Scientist: The target is a putative transposase with this sequence: MEFDSNAHSVFLLNYHLILVVKYRRKVFDDTISERAKEIFSRIAPNYNISLQEWGHDEDHVHILFSAHPKTAISKFINAYKSASSRLLKKEYPSIREKLWKEQFWSQSFCLLTTGGAPLEIVKEYIQTQGQR

The starting binder is this nanobody: EVQLVESGGGLVQPGRSLTLSCAASGFISSISWEGWYRQAPGKQRELVAAISSKSTTYADSVKGRFTISRDNAKNSIYLQMNSLRPEDTALYYCARFQLVGDDDWEAYWGQGTQVTVSS

Co-folded model of the target and the binder:
Amino acid sequence: MEFDSNAHSVFLLNYHLILVVKYRRKVFDDTISERAKEIFSRIAPNYNISLQEWGHDEDHVHILFSAHPKTAISKFINAYKSASSRLLKKEYPSIREKLWKEQFWSQSFCLLTTGGAPLEIVKEYIQTQGQR
Amino acid sequence: EVQLVESGGGLVQPGRSLTLSCAASGFISSISWEGWYRQAPGKQRELVAAISSKSTTYADSVKGRFTISRDNAKNSIYLQMNSLRPEDTALYYCARFQLVGDDDWEAYWGQGTQVTVSS
């Protein structure tokens, strides 16, 4: 016995994530963005993360996703950044010409909770501790 | 720095409508998240609606009744609140999260505007 009322609402949290290309290099078109979205969707289930909405501009992606309360979101973001950077550069060589020193993603990102039970903003800013 | 000023709160009867506005001044980045949050007495602050250049999202409790919009020329966001209910009574805050420079995310909050829905 536990919760006959709303078990699903207790298990999922909603997030908005913005990832920005380093130095705002304009690498995304619709094709590259769709592939970046596919990579996200392939990796996300391993972390109990479900993609809800995806958008892009030339130099960033805007992502709405849901996650289990105990999900290691920072680990997921790092895994996604690593996989997407490697795969996109391999599959779309023109991206390398647009990047500075082959650096794809900015190290910082914006992550906000967007709903769920009385959750405060989990994290408003994330800056890397190892400044380059 | 950025300053956010909310307006449009007030006392309204259930079932009526209200429009909140939030004007941003100062340095405004093109990469941002903006939204409305609310906090009722004794409750945690919760997201009501958020907007970015590509998408909007809403708390389940307000879907279909509230609409967020943005006027880029005025650096303003709005919350159209229809079919108001007593449980919508809260202090409503706008928030802006923006990228400054290459790696610096900044967060700004307004002072809040009170919405009271009562007979």

Where do they meet?

Colleague: On the target's strands, where H16, H60 and H62 lie alongside hydrophobic I18, V20, C110 and L112, and on loops carrying R24, S108, F109, T114 and I121. Nanobody numbering is sequential rather than by an antibody scheme. The complexes are models and the binding outcomes are predictions drawn from them, so nothing is measured.

Scientist: The first step is S55E+T57S in CDR2, where S55 rests against target E53 and T57 against target H16. What happens?

Colleague: Predicted affinity stays about level, so the starting nanobody remains the working design. Both new residues only graze the target. Glutamate beside target E53 could be repelled, but any cost is invisible in the pair.

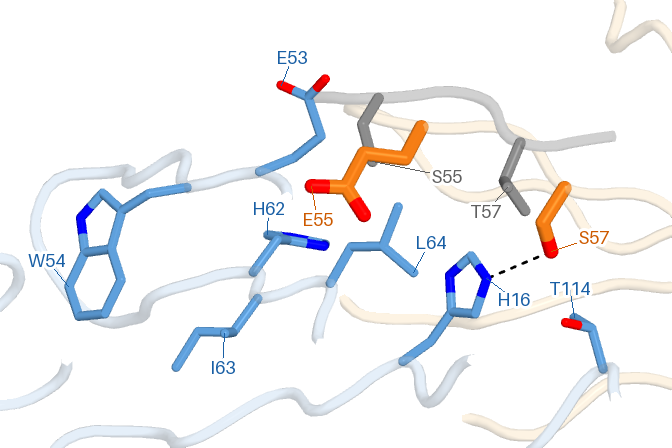
S55E+T57S near target H16, E53 and H62, with old side chains gray, new ones orange and target residues blue. Throughout, dashed lines are the polar contacts of just the one model drawn; the text counts only contacts that most of the models share.

Scientist: In CDR3, F97 lies against target L112. What about F97W?

Colleague: The predicted effect is neutral, and F97 stays. The pose shifts, and the larger ring reaches target I121 as well as L112, without evident benefit.

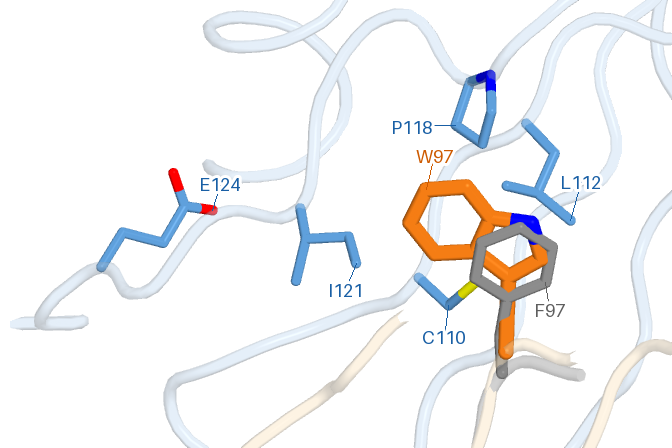
F97W beside target C110, L112 and I121.

Scientist: And I31T+S52H? I31 in CDR1 touches target V20, R24 and H60, while S52 in CDR2 touches target H62.

Colleague: Expected binding is much the same, so neither is kept. In an altered pose, the smaller T31 retains only target H60, while H52 meets target H60 and H62. A loss and a gain may cancel.

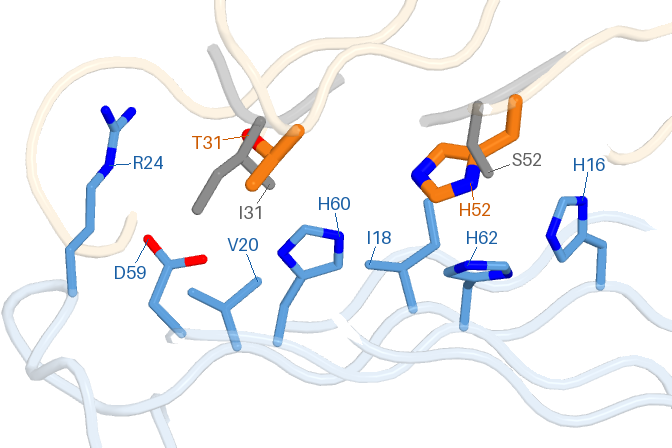
I31T+S52H among target V20, R24, H60 and H62.

Scientist: I31N+D104F changes that same isoleucine, plus a CDR3 aspartate with no lasting target contact. How does it fare?

Colleague: It is predicted to bind far more weakly and is dropped. No reliable arrangement of the complex emerges. Polar asparagine may suit target V20 poorly, or phenylalanine may disturb CDR3, but this step cannot separate them.

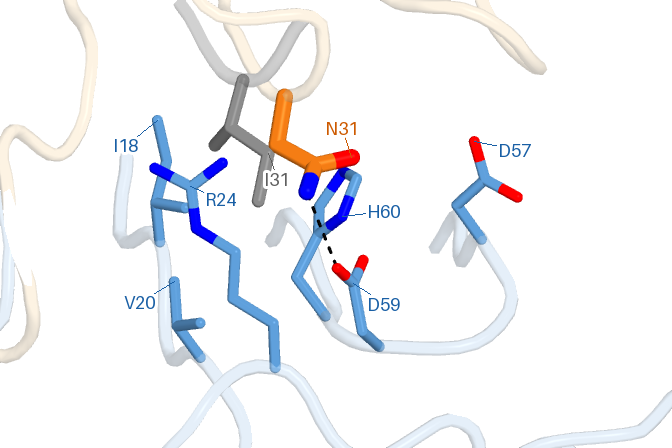
I31N near target V20, R24 and H60.

Scientist: What if that unengaged aspartate changes alone, as D104K?

Colleague: Predicted affinity hardly moves, and D104 stays. Although the pose shifts, lysine finds no steady partner either, which probably explains why reversing the charge is tolerated.

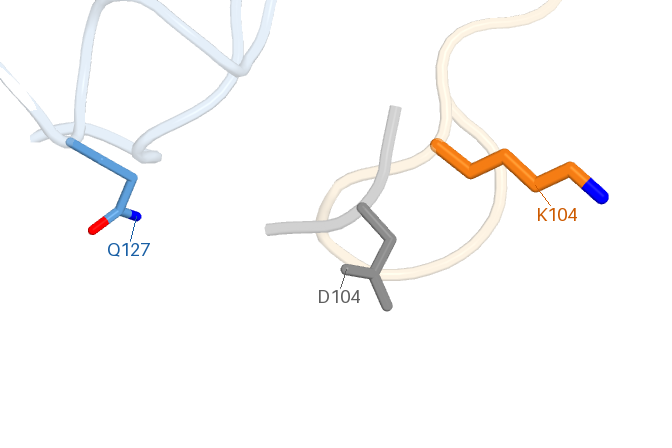
D104K with target Q127.

Scientist: Next is D102Y+W105K in CDR3. D102 touches target Y23. W105 lies against target I18, F109, C110 and Y125, with a backbone hydrogen bond to the last.

Colleague: The predicted effect is strongly negative, so both are discarded. The model cannot place this binder with confidence. Trading a broad aromatic ring for a charged chain on a hydrophobic patch is a plausible cause, though D102Y may contribute.

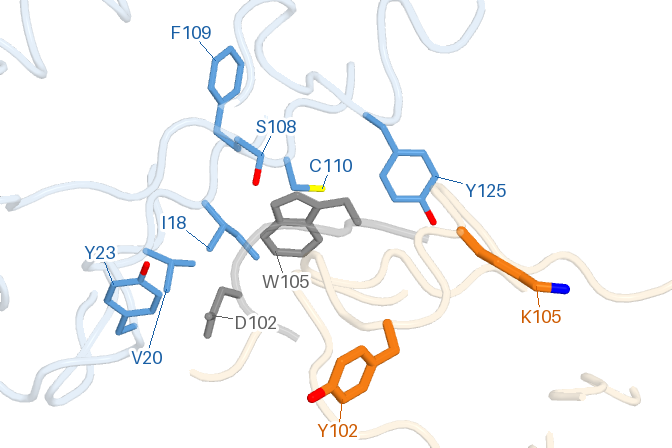
D102Y+W105K laid onto the earlier design's pose, near target I18, Y23, F109 and C110.

Scientist: What does S52R do to the serine's contact with target H62, and to binding?

Colleague: Binding is expected to be similar, and serine stays. Arginine still leans on target H62 in a shifted pose, suggesting that extra length is accommodated without adding much.

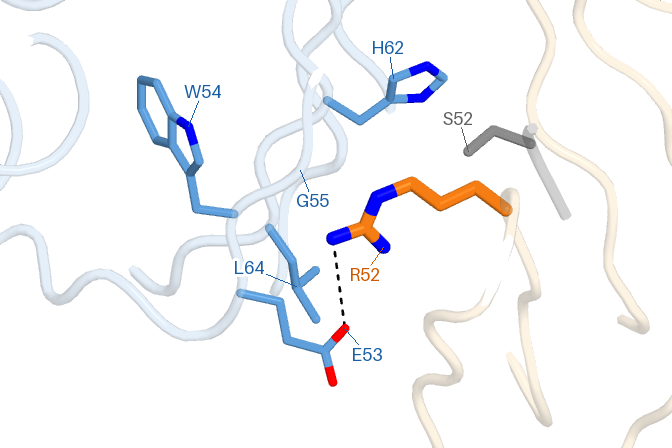
S52R near target E53, H62 and L64.

Scientist: Consider W33I+S52D. Besides that serine, it replaces a CDR1 tryptophan touching target H16, H62 and L112.

Colleague: Predicted affinity rises, and this becomes the working design. The binder resettles with I33 against target H16, I18, C110 and L112, while D52 hydrogen-bonds to target H16 and H62. Binder D103 also gains hydrogen bonds to the target backbone at Q107 and S108. A smaller hydrophobic residue may fit the strands better while letting the carboxylate reach the histidines, but the credit belongs to the pair.

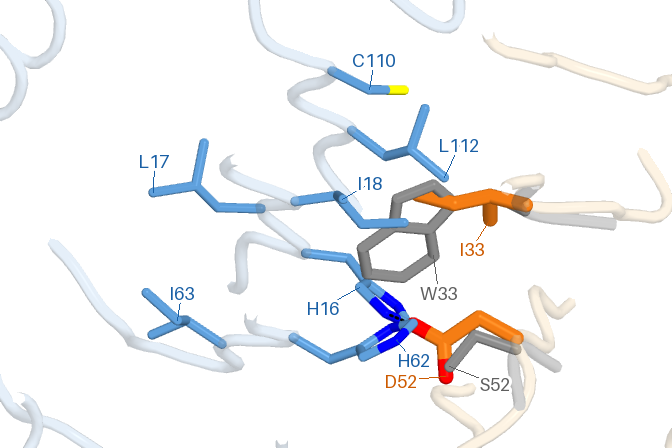
W33I+S52D against target H16, I18, H62, C110 and L112.

Scientist: From there, what about D52F+F97L? D52 has those histidine bonds, and F97 now touches target L112 and I121.

Colleague: There is little predicted change, so the working design stands. F52 lies against target I18, H60 and H62, L97 meets target L119 and I121, and binder S55 gains a hydrogen bond to target E53. These contacts may compensate for the aspartate's lost bonds.

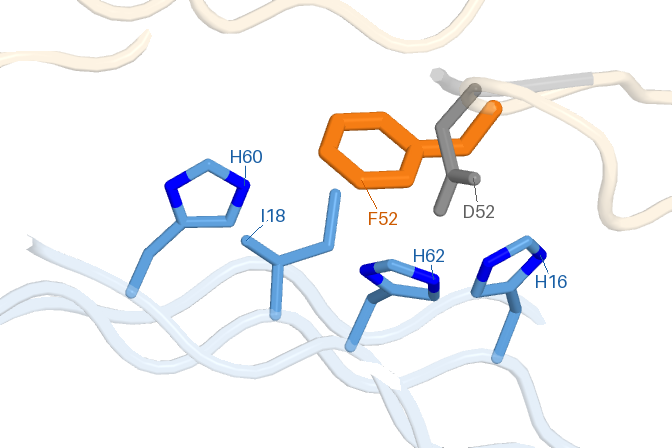
D52F beside target H16, I18, H60 and H62.

Scientist: And W105K alone? The tryptophan currently covers target I18, S108, F109, C110 and I121.

Colleague: That is expected to be a much weaker binder, so W105 stays. Lysine touches target I121 and K123 and hydrogen-bonds to the backbone of I121, but abandons the rest of the patch. Binder L99 loses target V20, and binder D103 loses its recently gained bonds. The tryptophan therefore seems to anchor the surrounding CDR3 too.

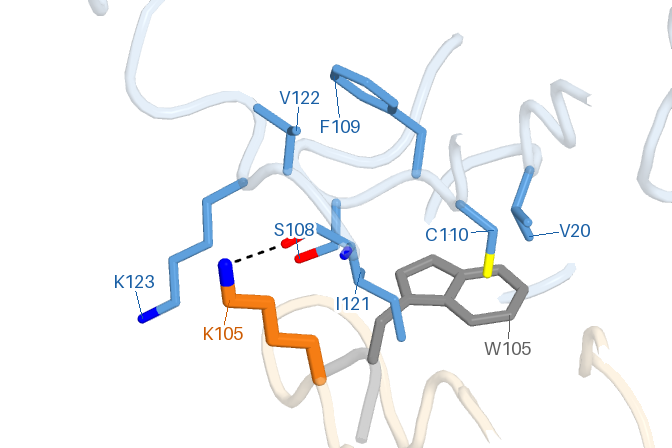
W105K near target F109, C110, I121 and K123.

Scientist: How about F97H, changing the ring that rests on target L112 and I121?

Colleague: Predicted affinity is essentially unchanged, and the substitution is set aside. Histidine keeps only target I121, so this position's contact with L112 appears dispensable here.

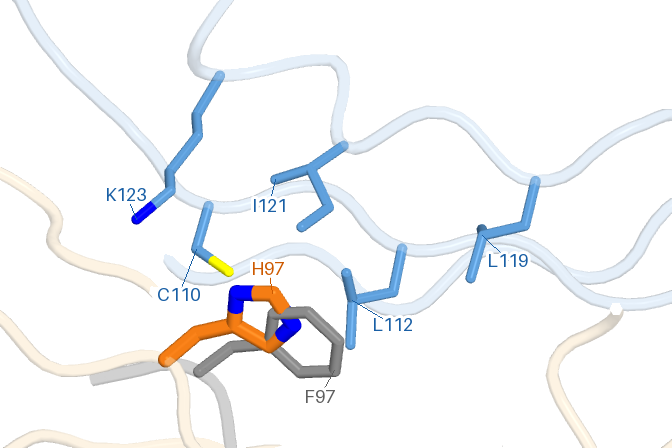
F97H near target L112 and I121.

Scientist: Binder T57 now sits against target T114. What does T57S do by itself?

Colleague: The predicted effect is positive, and S57 joins the working design. Serine contacts target H16 and hydrogen-bonds to it, although binder S30 loses its bond to target R24. Removing the methyl may let the hydroxyl approach the histidine. The neutral first step included S55E and had different residues at 33 and 52, so context probably matters.

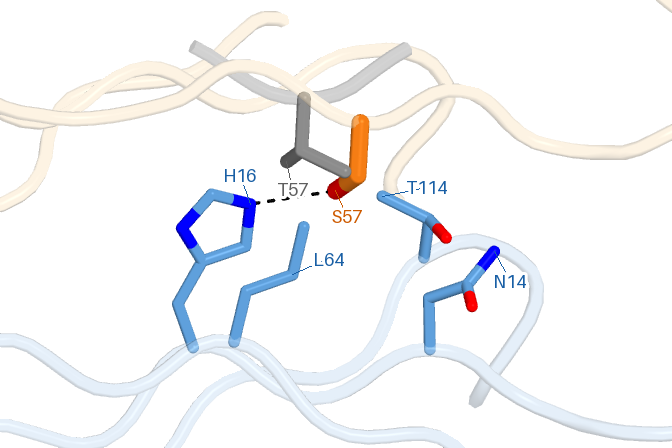
T57S near target H16 and T114.

Scientist: Then S57H+W105L, replacing that serine at target H16 and the tryptophan over target I18, S108, F109 and C110?

Colleague: Predicted affinity falls steeply, and neither is kept. There is no trustworthy pose to inspect. Leucine may be too small to replace the ring despite being hydrophobic, and histidine may crowd target H16.

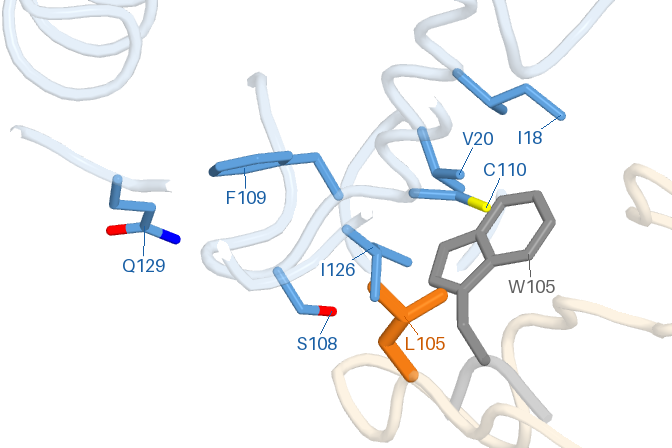
W105L near target I18, S108, F109 and C110.

Scientist: What about S30W+Y58L? S30 in CDR1 just brushes target R24, and Y58 in CDR2 skims target N14 and T114.

Colleague: Expected binding is about equal, so both are left out. W30 finds no consistent partner and L58 only grazes target T114, suggesting that these side chains are peripheral.

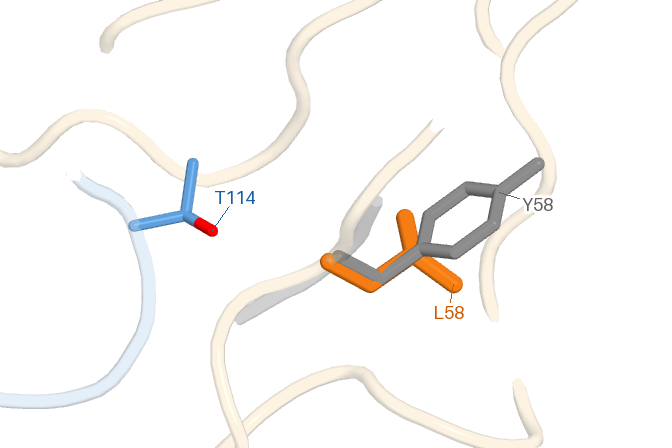
Y58L beside target T114.

Scientist: Now take S32Y+F97H. S32 in CDR1 lightly touches target I18 and H62, and F97 rests on target L112.

Colleague: This is predicted to bind more tightly, and both enter the working design. Y32 only brushes target I18, while H97 contacts target C110, L112 and I121. Binder I31 also regains target V20. Since F97H alone is neutral in the earlier design, the gain may depend on Y32 or on having S57 in place.

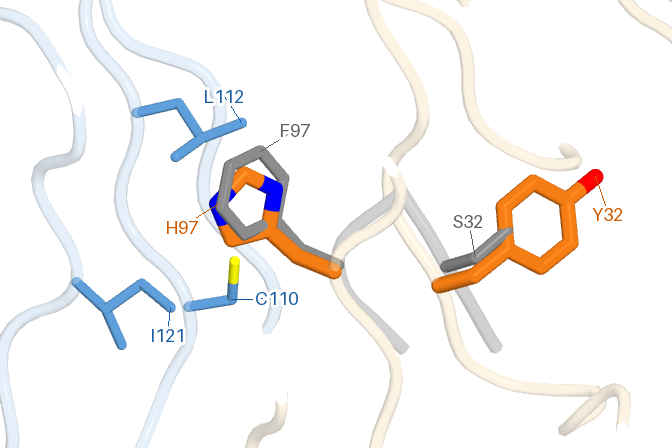
S32Y+F97H with target C110, L112 and I121.

Scientist: What follows from I33Y+H97F? I33 touches target H16, I18, C110 and L112, and H97 has the contacts you just named.

Colleague: A large fall in predicted affinity, so the pair is rejected. Y33 hydrogen-bonds to target H16 but loses C110, and F97 keeps only target L112. Backbone hydrogen bonds from binder L47 and Y58 to target G115 and T114 disappear. Tyrosine's bulk may push the binder off that loop, though the reversion at 97 could share the blame.

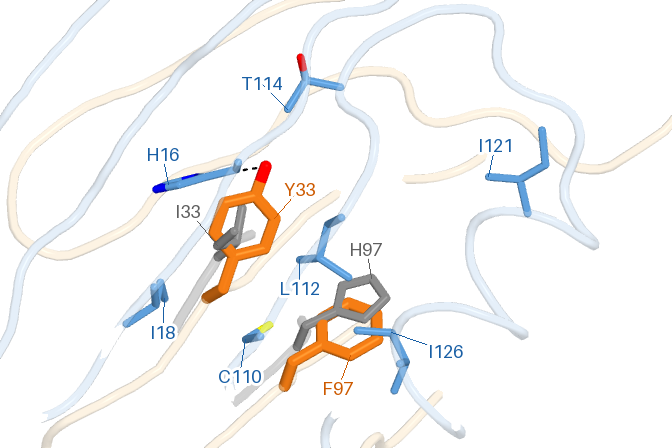
I33Y+H97F among target H16, I18, C110, L112 and I121.

Scientist: And D52N+A107Y? D52 bonds to target H16 and H62, while A107 in CDR3 scarcely reaches target I121.

Colleague: The predicted effect is sharply negative, and the working design stands. N52 keeps the hydrogen bond to target H16 but not to H62, and Y107 meets target L119. Losing the charge might matter, yet phenylalanine at 52 is tolerated in an earlier pair, so the added bulk at 107 is also suspect.

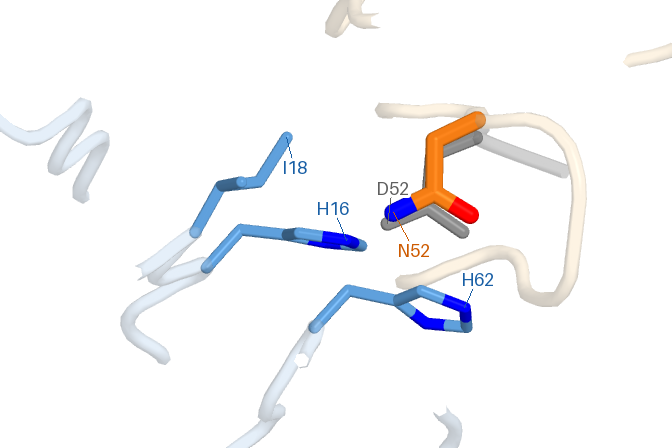
D52N beside target H16, I18 and H62.

Scientist: What about I31Q+D52T? I31 lies against target I18, V20, R24 and H60, and D52 still bridges target H16 and H62.

Colleague: It is expected to be a far weaker binder and is not adopted. Q31 hydrogen-bonds to target R24 and D59 but loses I18. T52 touches target H62 without bonding to either histidine, and binder Y58 loses its backbone bond to target T114. The new polar contacts apparently cannot repay those losses, though neither substitution is isolated.

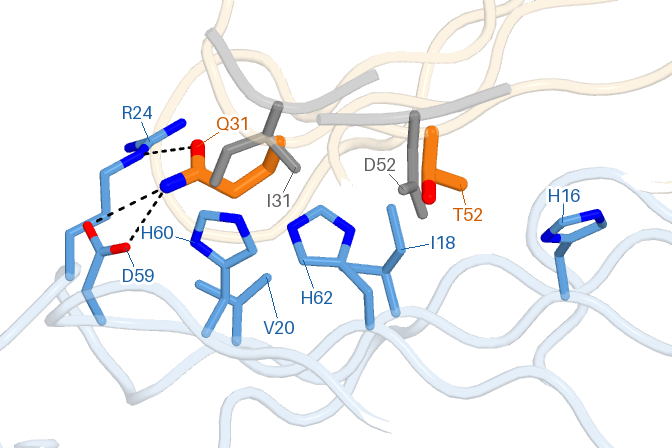
I31Q+D52T among target H16, I18, R24, D59 and H62.

Scientist: Which design comes out best overall?

Colleague: The one carrying S32Y+W33I+S52D+T57S+F97H. It is predicted to bind much more tightly than the start, with a confidently modelled interface. Its sequence is: EVQLVESGGGLVQPGRSLTLSCAASGFISSIYIEGWYRQAPGKQRELVAAIDSKSTSYADSVKGRFTISRDNAKNSIYLQMNSLRPEDTALYYCARHQLVGDDDWEAYWGQGTQVTVSS

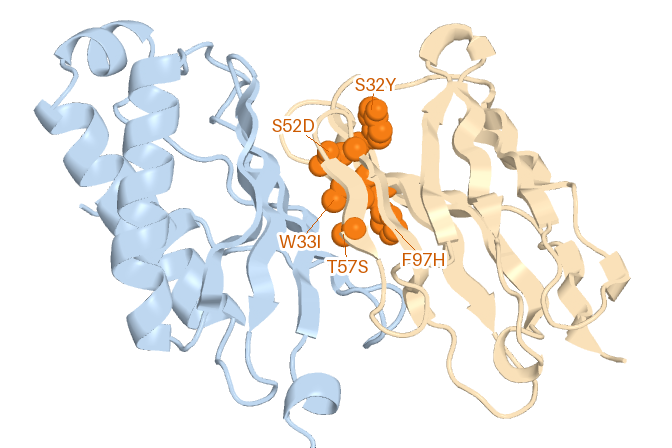
The whole final complex, with the target pale blue, the binder pale orange and side chains that differ from the start as orange spheres.

Scientist: So what does this target want from a binder?

Colleague: The predictions favor hydrophobic cover on its strands, with polar partners for its histidines. The clearest case is binder W105, a broad aromatic over target I18, F109 and C110. They also favor isoleucine at binder 31, against target V20, and at 33, against target C110 and L112, although that evidence comes from paired substitutions.

For the histidines, they favor a small hydroxyl at binder 57, bonding to target H16, and aspartate at binder 52, bridging target H16 and H62, with aromatic packing a possible alternative at 52. Binder 97 accepts several side chains, with histidine favored in the company of Y32 and S57. The changes at binder 30, 58 and 104 bring no predicted gain.

The predictions argue most directly against lysine at 105. Less certainly, they disfavor leucine there, tyrosine at 33, amides at 31, and asparagine or threonine at 52. A new hydrogen bond seems to be a poor trade when it costs hydrophobic packing and existing bonds to the target's loops.